Side-chain swaps in a minibinder against a CBS domain-containing protein

The surface that the binder covered on its target, a CBS domain-containing protein, was formed mainly by two helical stretches. One was largely hydrophobic, with alanine, proline, valine, leucine and tryptophan side chains, while the other presented a lysine and a histidine. Against them lay a helical minibinder of 66 residues. All structures and effects on binding described here were computed, and none was measured.

Target sequence: MYGNPPLVGDVMTRKVVALTPDAAFKDIVRAMRQWKVSALPVLEDGNKVVGIVSEADLLLKEQFRGGDPLRSLPRARSADEAPVPQPDRLSDLAKIGAVTAEELMTTPAVTVPENTPVAQAARIMAHARIKRLPVVGDNRTLLGIVSRSDLLRVFERNDEDIAQEIRHKVVAHLFPAPLEPIRVQVRDGVVHLTGRVRNTALVPVAAWLAYGVWGVVDVDCALTGPPRHQELDPGFAEEPTTRSGGAKNTV

Starting binder sequence: SLLNDEEARAAFEELKARAVENIKAAADDLDLSEEDKREGVKGAIRILERDFEENKERYRKEYSAQ

Co-folded model of the target and the binder:
């Protein structure tokens, strides 16, 4: 992926609903429903991220609400194998009696700085099995939050934005004086290049650079060069900065 | 008369140098890493050299009319 990957700071939600550590279970549920979010950060001292409460944390408590938590545990394998609680299962059991955000939250919170590449944030969320990732600055101060849908919007890069980047950063550099105007059309991430260029040797280079633009799925390069009858046309000689010689008709 | 092989090569080297500078400008504008920029320029040079060798008569004719 070329040089300027999207960063978490570019896509994060900045107006974040958050919990105090003493927020009650019912208030947490109400906030998630009201704001249609799958997780809420827990802030200490009004601004420092100390944990996150997710739907998974709440669903675990509901799963055990009606009775004996041991009835809901996976069965032991055999009588001669001691059950060994998994670390994540021990954390789950501790949450059964929890009534506040501080007791329910996953801690320490998995967070990232705002200059984290989106691809890296996605990997972190997958490995930590979280759907929302707090973005922090100095001293764990909350700056924003990214969700799975925020990351998906990044992959849905606007076709016209892709086209403009290719026009300005690829075509303008490689083909400043084309024989026919170069058109860049993008549909669903597929780039279509048409037009007529003086130096056809650069056509594969243009395609290669376009393939590297973030959001490009494929490149259909239909750029052409001078007609064969015009082989003696000084396509290289008419560039304004490096070729010597007069502006003579050579055909 | 047509350029000899050395004269055609010299003309091509000037054209290649200009193309490389334009490719570097595109790479810089795309914020390519130094490694990707270096590999891209190397690939472009290979393409340009192949074009020269496969189309040498065009280069000899194109510059001999000066």
């Amino acid at each position: 992926m070329y040089g300027n990957p999207p960063l978490v700071g570019d896509v994060m939600t900045r107006k974040v609903v958050a919990l105090t550590p003493d927020a009650a279970f019912k208030d947490i549920v109400r906030a998630m429903r009201q704001w249609k979010v799958s997780a809420l950060p827990v802030l200490e001292d009004g601004n420092k991220v100390v944990g996150i409460v997710s739907e998974a944390d709440l669903l675990l408590k509901e799963q055990f609400r009606g009775g004996d938590p041991l009835r809901s545990l996976p069965r032991a394998r055999s009588a001669d194998e001691a059950p060994v609680p998994q670390p994540d299962r021990l954390s789950d059991l501790a949450k059964i009696g929890a009534v506040t955000a501080e007791e329910l939250m996953t801690t320490p919170a998995v967070t990232v700085p705002e200059n984290t590449p989106v691809a890296q944030a996605a990997r972190i969320m997958a490995h930590a099995r979280i759907k929302r990732l707090p973005v922090v600055g100095d001293n764990r101060t909350l700056l924003g939050i990214v969700s799975r849908s925020d990351l998906l919007r990044v992959f849905e890069r606007n076709d016209e934005d892709i086209a403009q980047e290719i026009r300005h950063k690829v075509v303008a550099h490689l083909f400043p004086a084309p024989l026919e105007p170069i058109r860049v059309q993008v549909r669903d991430g597929v780039v279509h290049l048409t037009g007529r260029v003086r130096n056809t040797a650069l056509v594969p280079v243009a395609a290669w650079l376009a393939y590297g633009v973030w959001g490009v799925v494929d490149v259909d390069c239909a750029l052409t060069g001078p007609p064969r009858h015009q082989e003696l046309d000084p396509g290289f000689a008419e560039e304004p900065t490096t070729r010597s010689g007069g502006a003579k008709n050579t055909v | 008369s047509l350029l000899n092989d050395e004269e055609a090569r010299a003309a091509f080297e000037e054209l290649k140098a200009r193309a490389v500078e334009n490719i570097k400008a595109a790479a810089d504008d795309l914020d390519l890493s130094e490694e990707d920029k270096r590999e891209g320029v190397k690939g472009a040079i290979r393409i340009l050299e192949r074009d020269f060798e496969e189309n040498k008569e065009r280069y000899r004719k194109e510059y001999s009319a000066q």

In the starting model, N22, A25, A26 and D29 of the binder's first helix gathered around target H173. Binder I23 rested on target V205, L30 on target K169 and L209, and the loop residue L32 on target W208. From the second helix, I47, L48 and D51 covered target A201, L202 and P204. Each step made one swap in the running best, initially this design, and was judged against it.

Step 1. R18Y replaced an arginine in the binder's first helix that had no lasting contact with the target. The model suggested that the swap left affinity far lower than before, and the starting design remained the running best. The variant could not be placed on the target with confidence. Since the arginine had no steady partner to lose, the contacts did not explain the result.

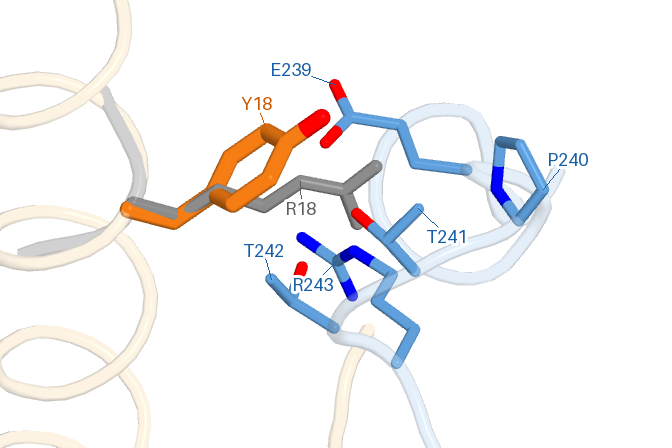
The R18Y swap, with the old side chain in gray, the new one in orange, and target residues E239 to R243 in blue. The close-ups each come from a single predicted structure, whose polar contacts are dashed; the text goes by what most predictions agree on, which may be fewer bonds.

Step 2. R58Y made the same exchange in the third helix, at another arginine without a steady target partner. The predicted effect was a large improvement, and the variant became the running best. In a shifted pose, Y58 lay against target R228 and hydrogen-bonded to the backbone of target R198. Binder D51 gained a salt bridge to R228, binder Y59 a hydrogen bond to target N199, and binder A26 a contact with target L209. Tyrosine probably suited these target loops because its ring offers a flat face to an arginine while its hydroxyl can reach a polar partner.

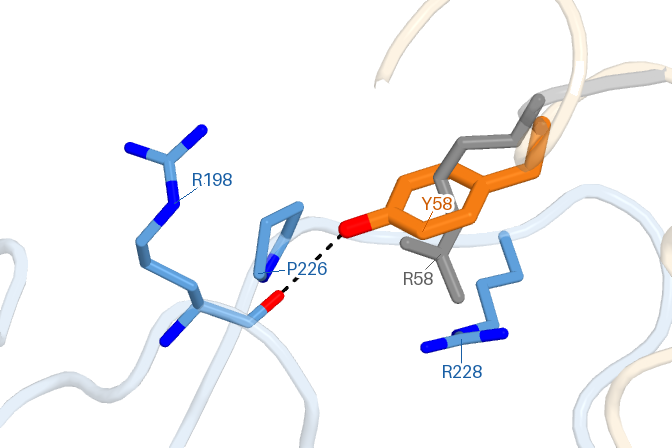
The R58Y swap beside target R198, P226 and R228.

Step 3. A26T enlarged a first-helix alanine that sat against target H173 and L209. With this swap, the binder was predicted to hold the target far less firmly, so alanine stayed. No reliable bound arrangement emerged. Threonine branches close to the backbone and favors helices less than alanine does, so it may have crowded a close fit, unsettled the helix, or both.

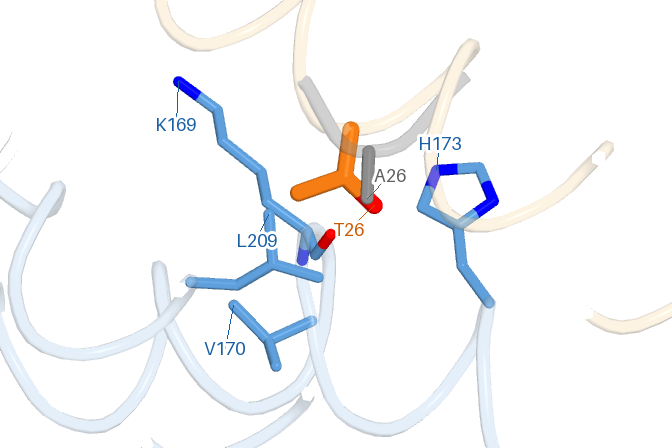
The A26T swap among target K169, V170, H173 and L209.

Step 4. L32N put a polar amide in place of the binder's loop leucine, which leaned on target W208. The model suggested lower affinity than before, and the swap was dropped. N32 found no stable partner, and the binder moved. Although its L48 reached target A201, it lost the contacts of A26 with target L209 and of I47 with A201, along with the bond from Y58 to target R198. A hydrophobic side chain on the tryptophan seemed to help seat the whole binder.

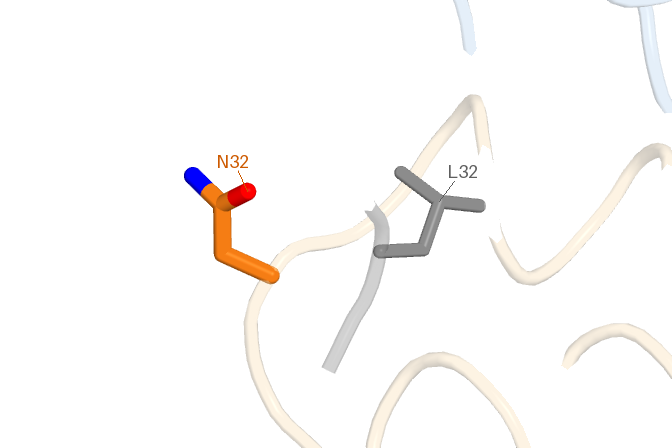
The L32N swap, with no target residue near enough to be drawn.

Step 5. E54R reversed the charge of a second-helix glutamate that made no consistent contact with the target. The computed result was a large impairment, and the running best was unchanged. The model offered no dependable placement for the variant. Repulsion from target R228, the partner of nearby binder D51, was one possibility, but no direct contact accounted for the loss.

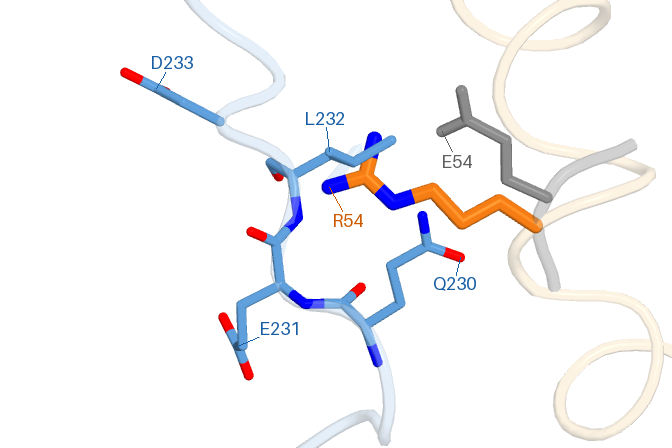
The E54R swap with target Q230, E231, L232 and D233.

Step 6. E54Y gave the same unengaged glutamate an uncharged aromatic replacement. With tyrosine there, the binder was expected to hold the target far less firmly, and E54 was retained. Y54 formed no lasting contact, and in the altered pose binder L48 met target A201, while binder N22 left target H173 and binder A26 left target L209. That two such different replacements both fared badly suggested that the glutamate itself mattered, perhaps through its charge or a role within the binder.

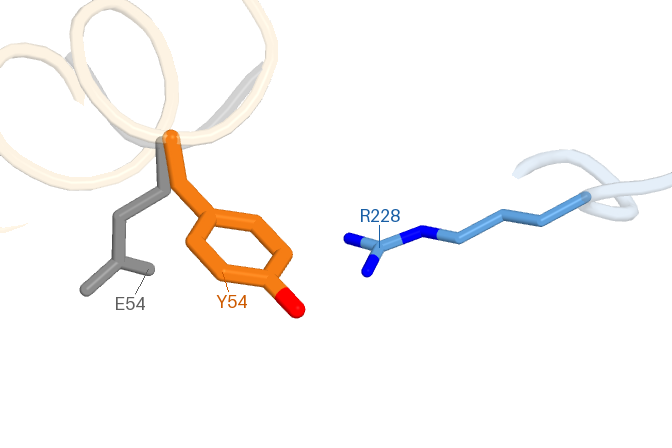
The E54Y swap near target R228.

Step 7. R46L exchanged a second-helix arginine, which only grazed target E239, for leucine. The model suggested that affinity stayed about where it was, and the swap was not carried forward. The pose shifted, and L46 had no regular contact with the target. Despite their opposite charges, the arginine and E239 had apparently contributed little as a pair.

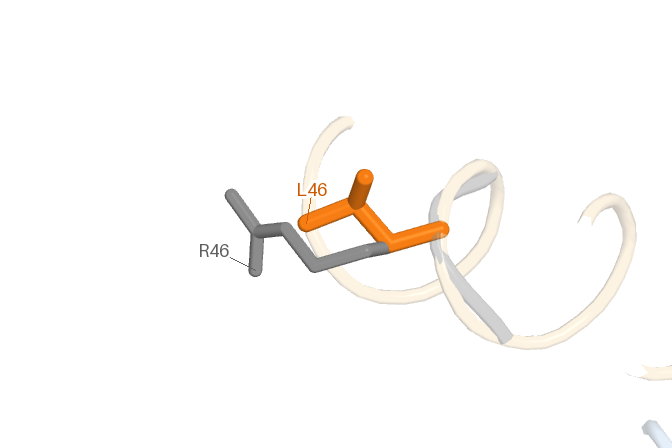
The R46L swap, with no target residue within drawing distance.

Step 8. N55K placed a longer, positively charged side chain at a binder loop asparagine that brushed target R228. The prediction was a severe impairment, so asparagine was kept. The variant had no trustworthy position on the target. A lysine here may have repelled R228 or competed with it for binder D51, disturbing the salt bridge.

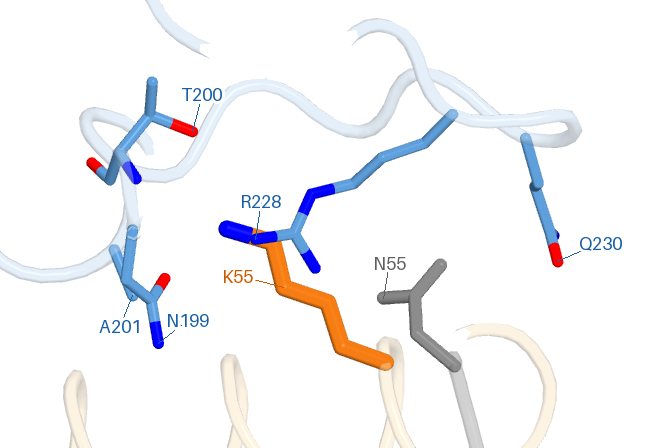
The N55K swap with target N199, T200, A201, R228 and Q230.

Step 9. L30K introduced a charge at the first-helix leucine that lay on target K169 and L209. With this swap, the modelled binder held the target far less firmly, and the running best stood. No convincing complex was obtained. Leucine can pack against both another leucine and the hydrocarbon stem of a lysine, whereas the replacement probably brought like charges together and weakened that nonpolar fit.

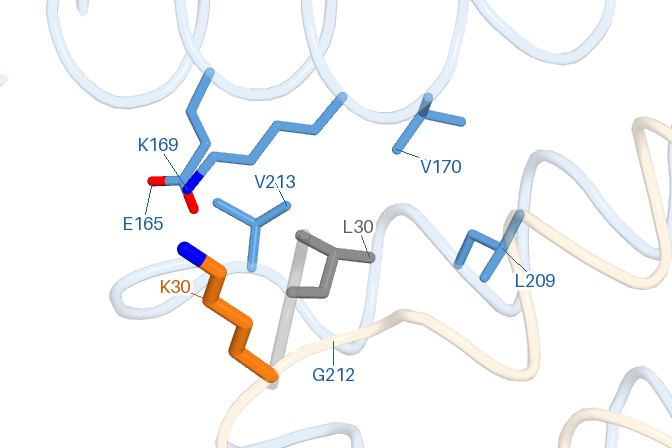
The L30K swap among target E165, K169, V170, L209, G212 and V213.

Step 10. A19N lengthened a first-helix alanine that only just reached target L202. The model suggested higher affinity than before, and the swap joined R58Y in the running best. N19 packed against L202, although binder L48 lost its contact with that residue and binder Y59 its hydrogen bond to target N199. The benefit probably came from the extra reach, since the new amide showed no hydrogen bond to the target.

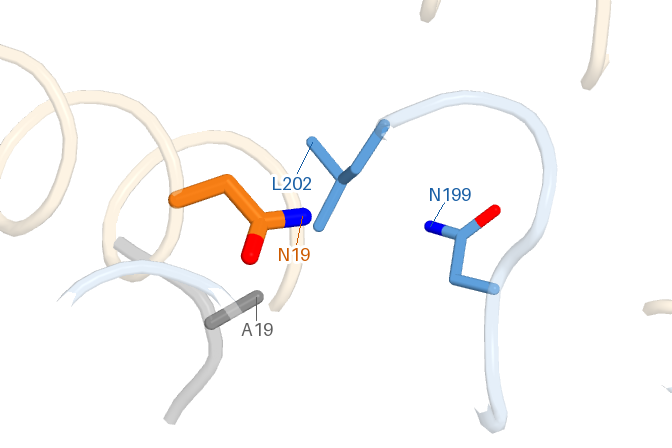
The A19N swap beside target N199 and L202.

Step 11. A26T was tried again, now in a binder carrying N19, where the alanine still rested on target H173 and L209. The predicted effect was a large impairment, and the swap was set aside. Once more the variant could not be positioned reliably. The same result in both backgrounds pointed to a local constraint, most likely a lack of room for a branched side chain.

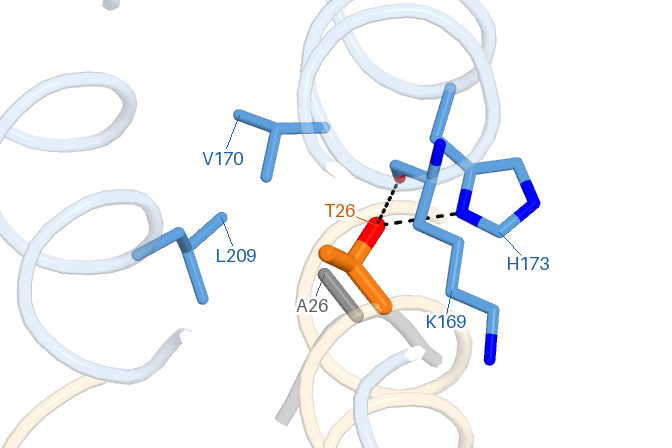
The A26T swap with target K169, V170, H173 and L209.

Step 12. D36K reversed the charge of a second-helix aspartate in glancing contact with target W208. With lysine there, the binder was predicted to hold the target about as firmly, and the running best kept its aspartate. K36 skimmed W208 just as lightly. The position seemed to lie at the rim of the interface, where either charge could remain exposed to water.

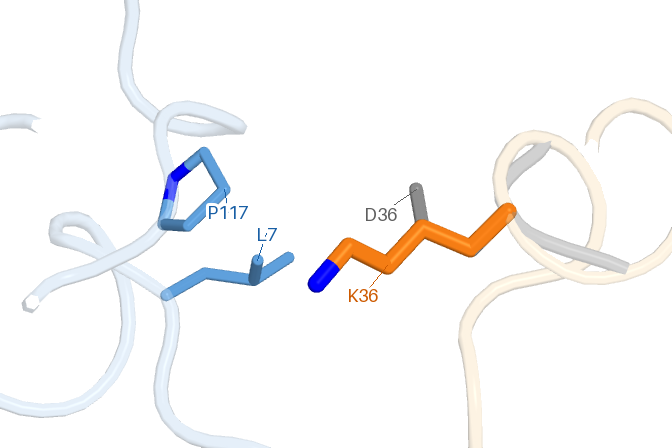
The D36K swap with target L7 and P117.

Step 13. D51H replaced the second-helix aspartate that lay against target A201 and formed the salt bridge with target R228. The model suggested that affinity fell far below its previous level, so D51 remained. No bound pose could be assigned with confidence. Histidine is bulkier and mostly uncharged at neutral pH, and it presumably could not reproduce the pairing of a carboxylate with the arginine.

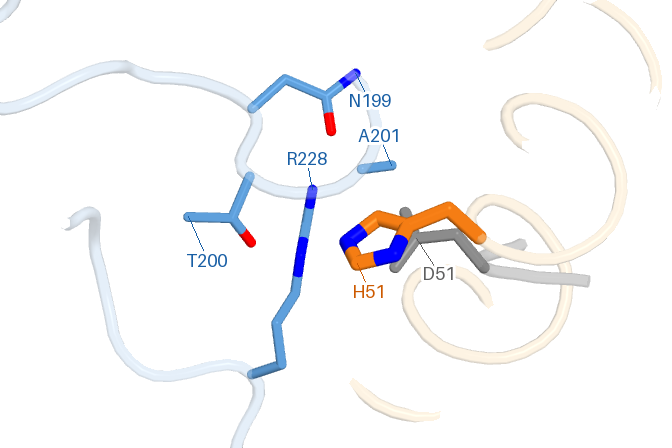
The D51H swap near target N199, T200, A201 and R228.

Step 14. I47N substituted a polar side chain for the second-helix isoleucine covering target A201 and P204. The computed outcome was an impairment, and isoleucine was retained. In a shifted pose, N47 still touched A201 and hydrogen-bonded to its backbone, and binder L48 also reached A201, but the packing on P204 was gone. The new bond apparently did not repay the lost hydrophobic contact and the cost of drawing an amide out of water.

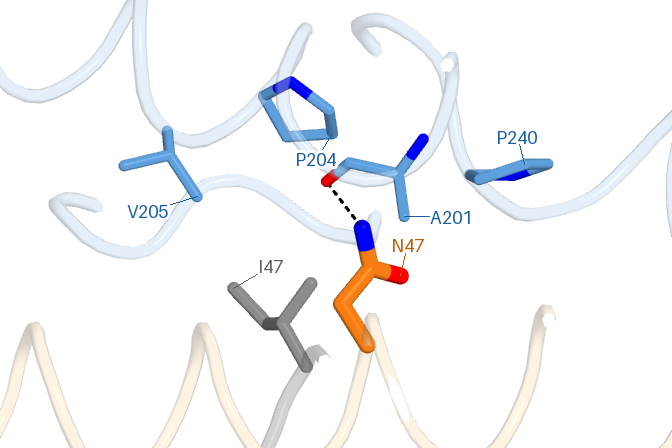
The I47N swap among target A201, P204, V205 and P240.

Step 15. A44Y put a large ring at a second-helix alanine that lightly touched target V205. With this swap, the binder was expected to hold the target less firmly, and the running best did not change. Y44 spread over target A201, L202 and V205 and hydrogen-bonded to target N199, yet binder A26 lost its contact with target L209. The ring may have acted as a wedge, adding local contacts at the expense of the first helix's fit.

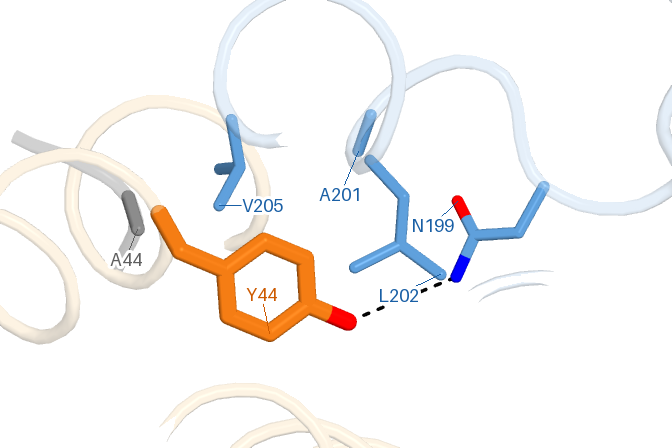
The A44Y swap with target N199, A201, L202 and V205.

Step 16. L15E placed a negative charge at a first-helix leucine in marginal contact with target N199. The model suggested higher affinity than before, and the variant became the running best. E15 likewise only brushed N199, while elsewhere binder Y58 gained a hydrogen bond to target R228. Glutamate may have suited this polar edge better than leucine, though its own contacts did not explain the gain.

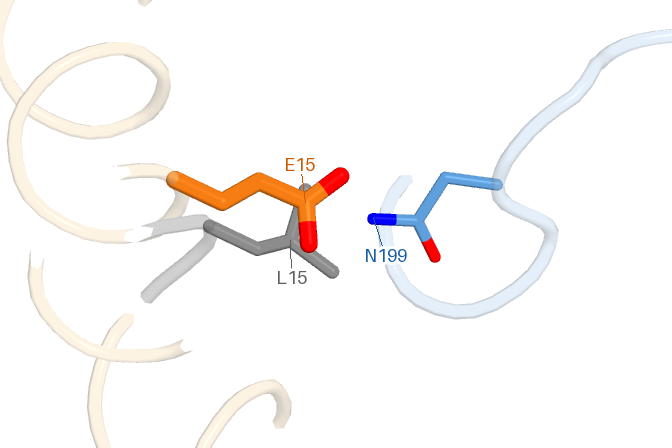
The L15E swap beside target N199.

The best design overall carried L15E, A19N and R58Y. It was predicted to bind far better than the starting design, and its interface was modelled with confidence.

Final binder sequence: SLLNDEEARAAFEEEKARNVENIKAAADDLDLSEEDKREGVKGAIRILERDFEENKEYYRKEYSAQ

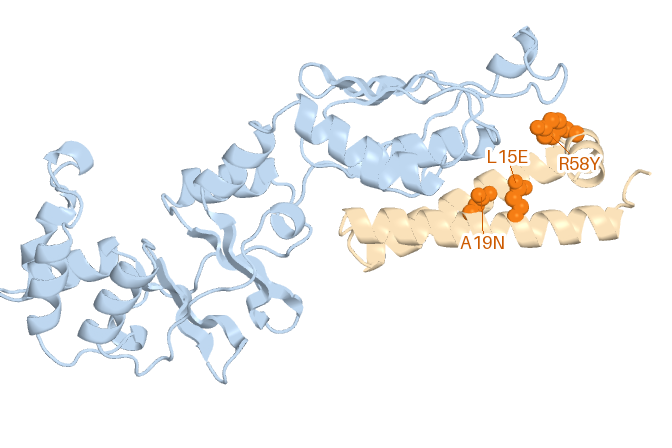
The whole final complex, with the target in pale blue, the binder in pale orange, and the side chains changed by L15E, A19N and R58Y as orange spheres.

Taken together, the predictions favored a binder that covered the target's hydrophobic helix with nonpolar side chains: I23 on target V205, L30 on target L209, L32 on target W208, and I47 on target A201 and P204. They favored small alanines at binder positions 26 and 44, and the longer reach of asparagine at 19, against target L202. Binder A25 and D29 also met target H173, the aspartate with a hydrogen bond, although neither was varied. Around target R228, the preferred arrangement was a tyrosine at binder position 58 and a carboxylate at 51, accompanied by N55 and Y59. Glutamate was preferred at binder positions 15 and 54, for less evident reasons.

The predictions argued against polar or charged replacements at binder positions 30, 32 and 47, added bulk at 26 or 44, loss of the acids at 51 or 54, and lysine at 55. The swaps at 36 and 46 made little difference. New hydrogen bonds did not by themselves raise predicted affinity, and at positions 44 and 47 preserving the existing close packing appeared to matter more.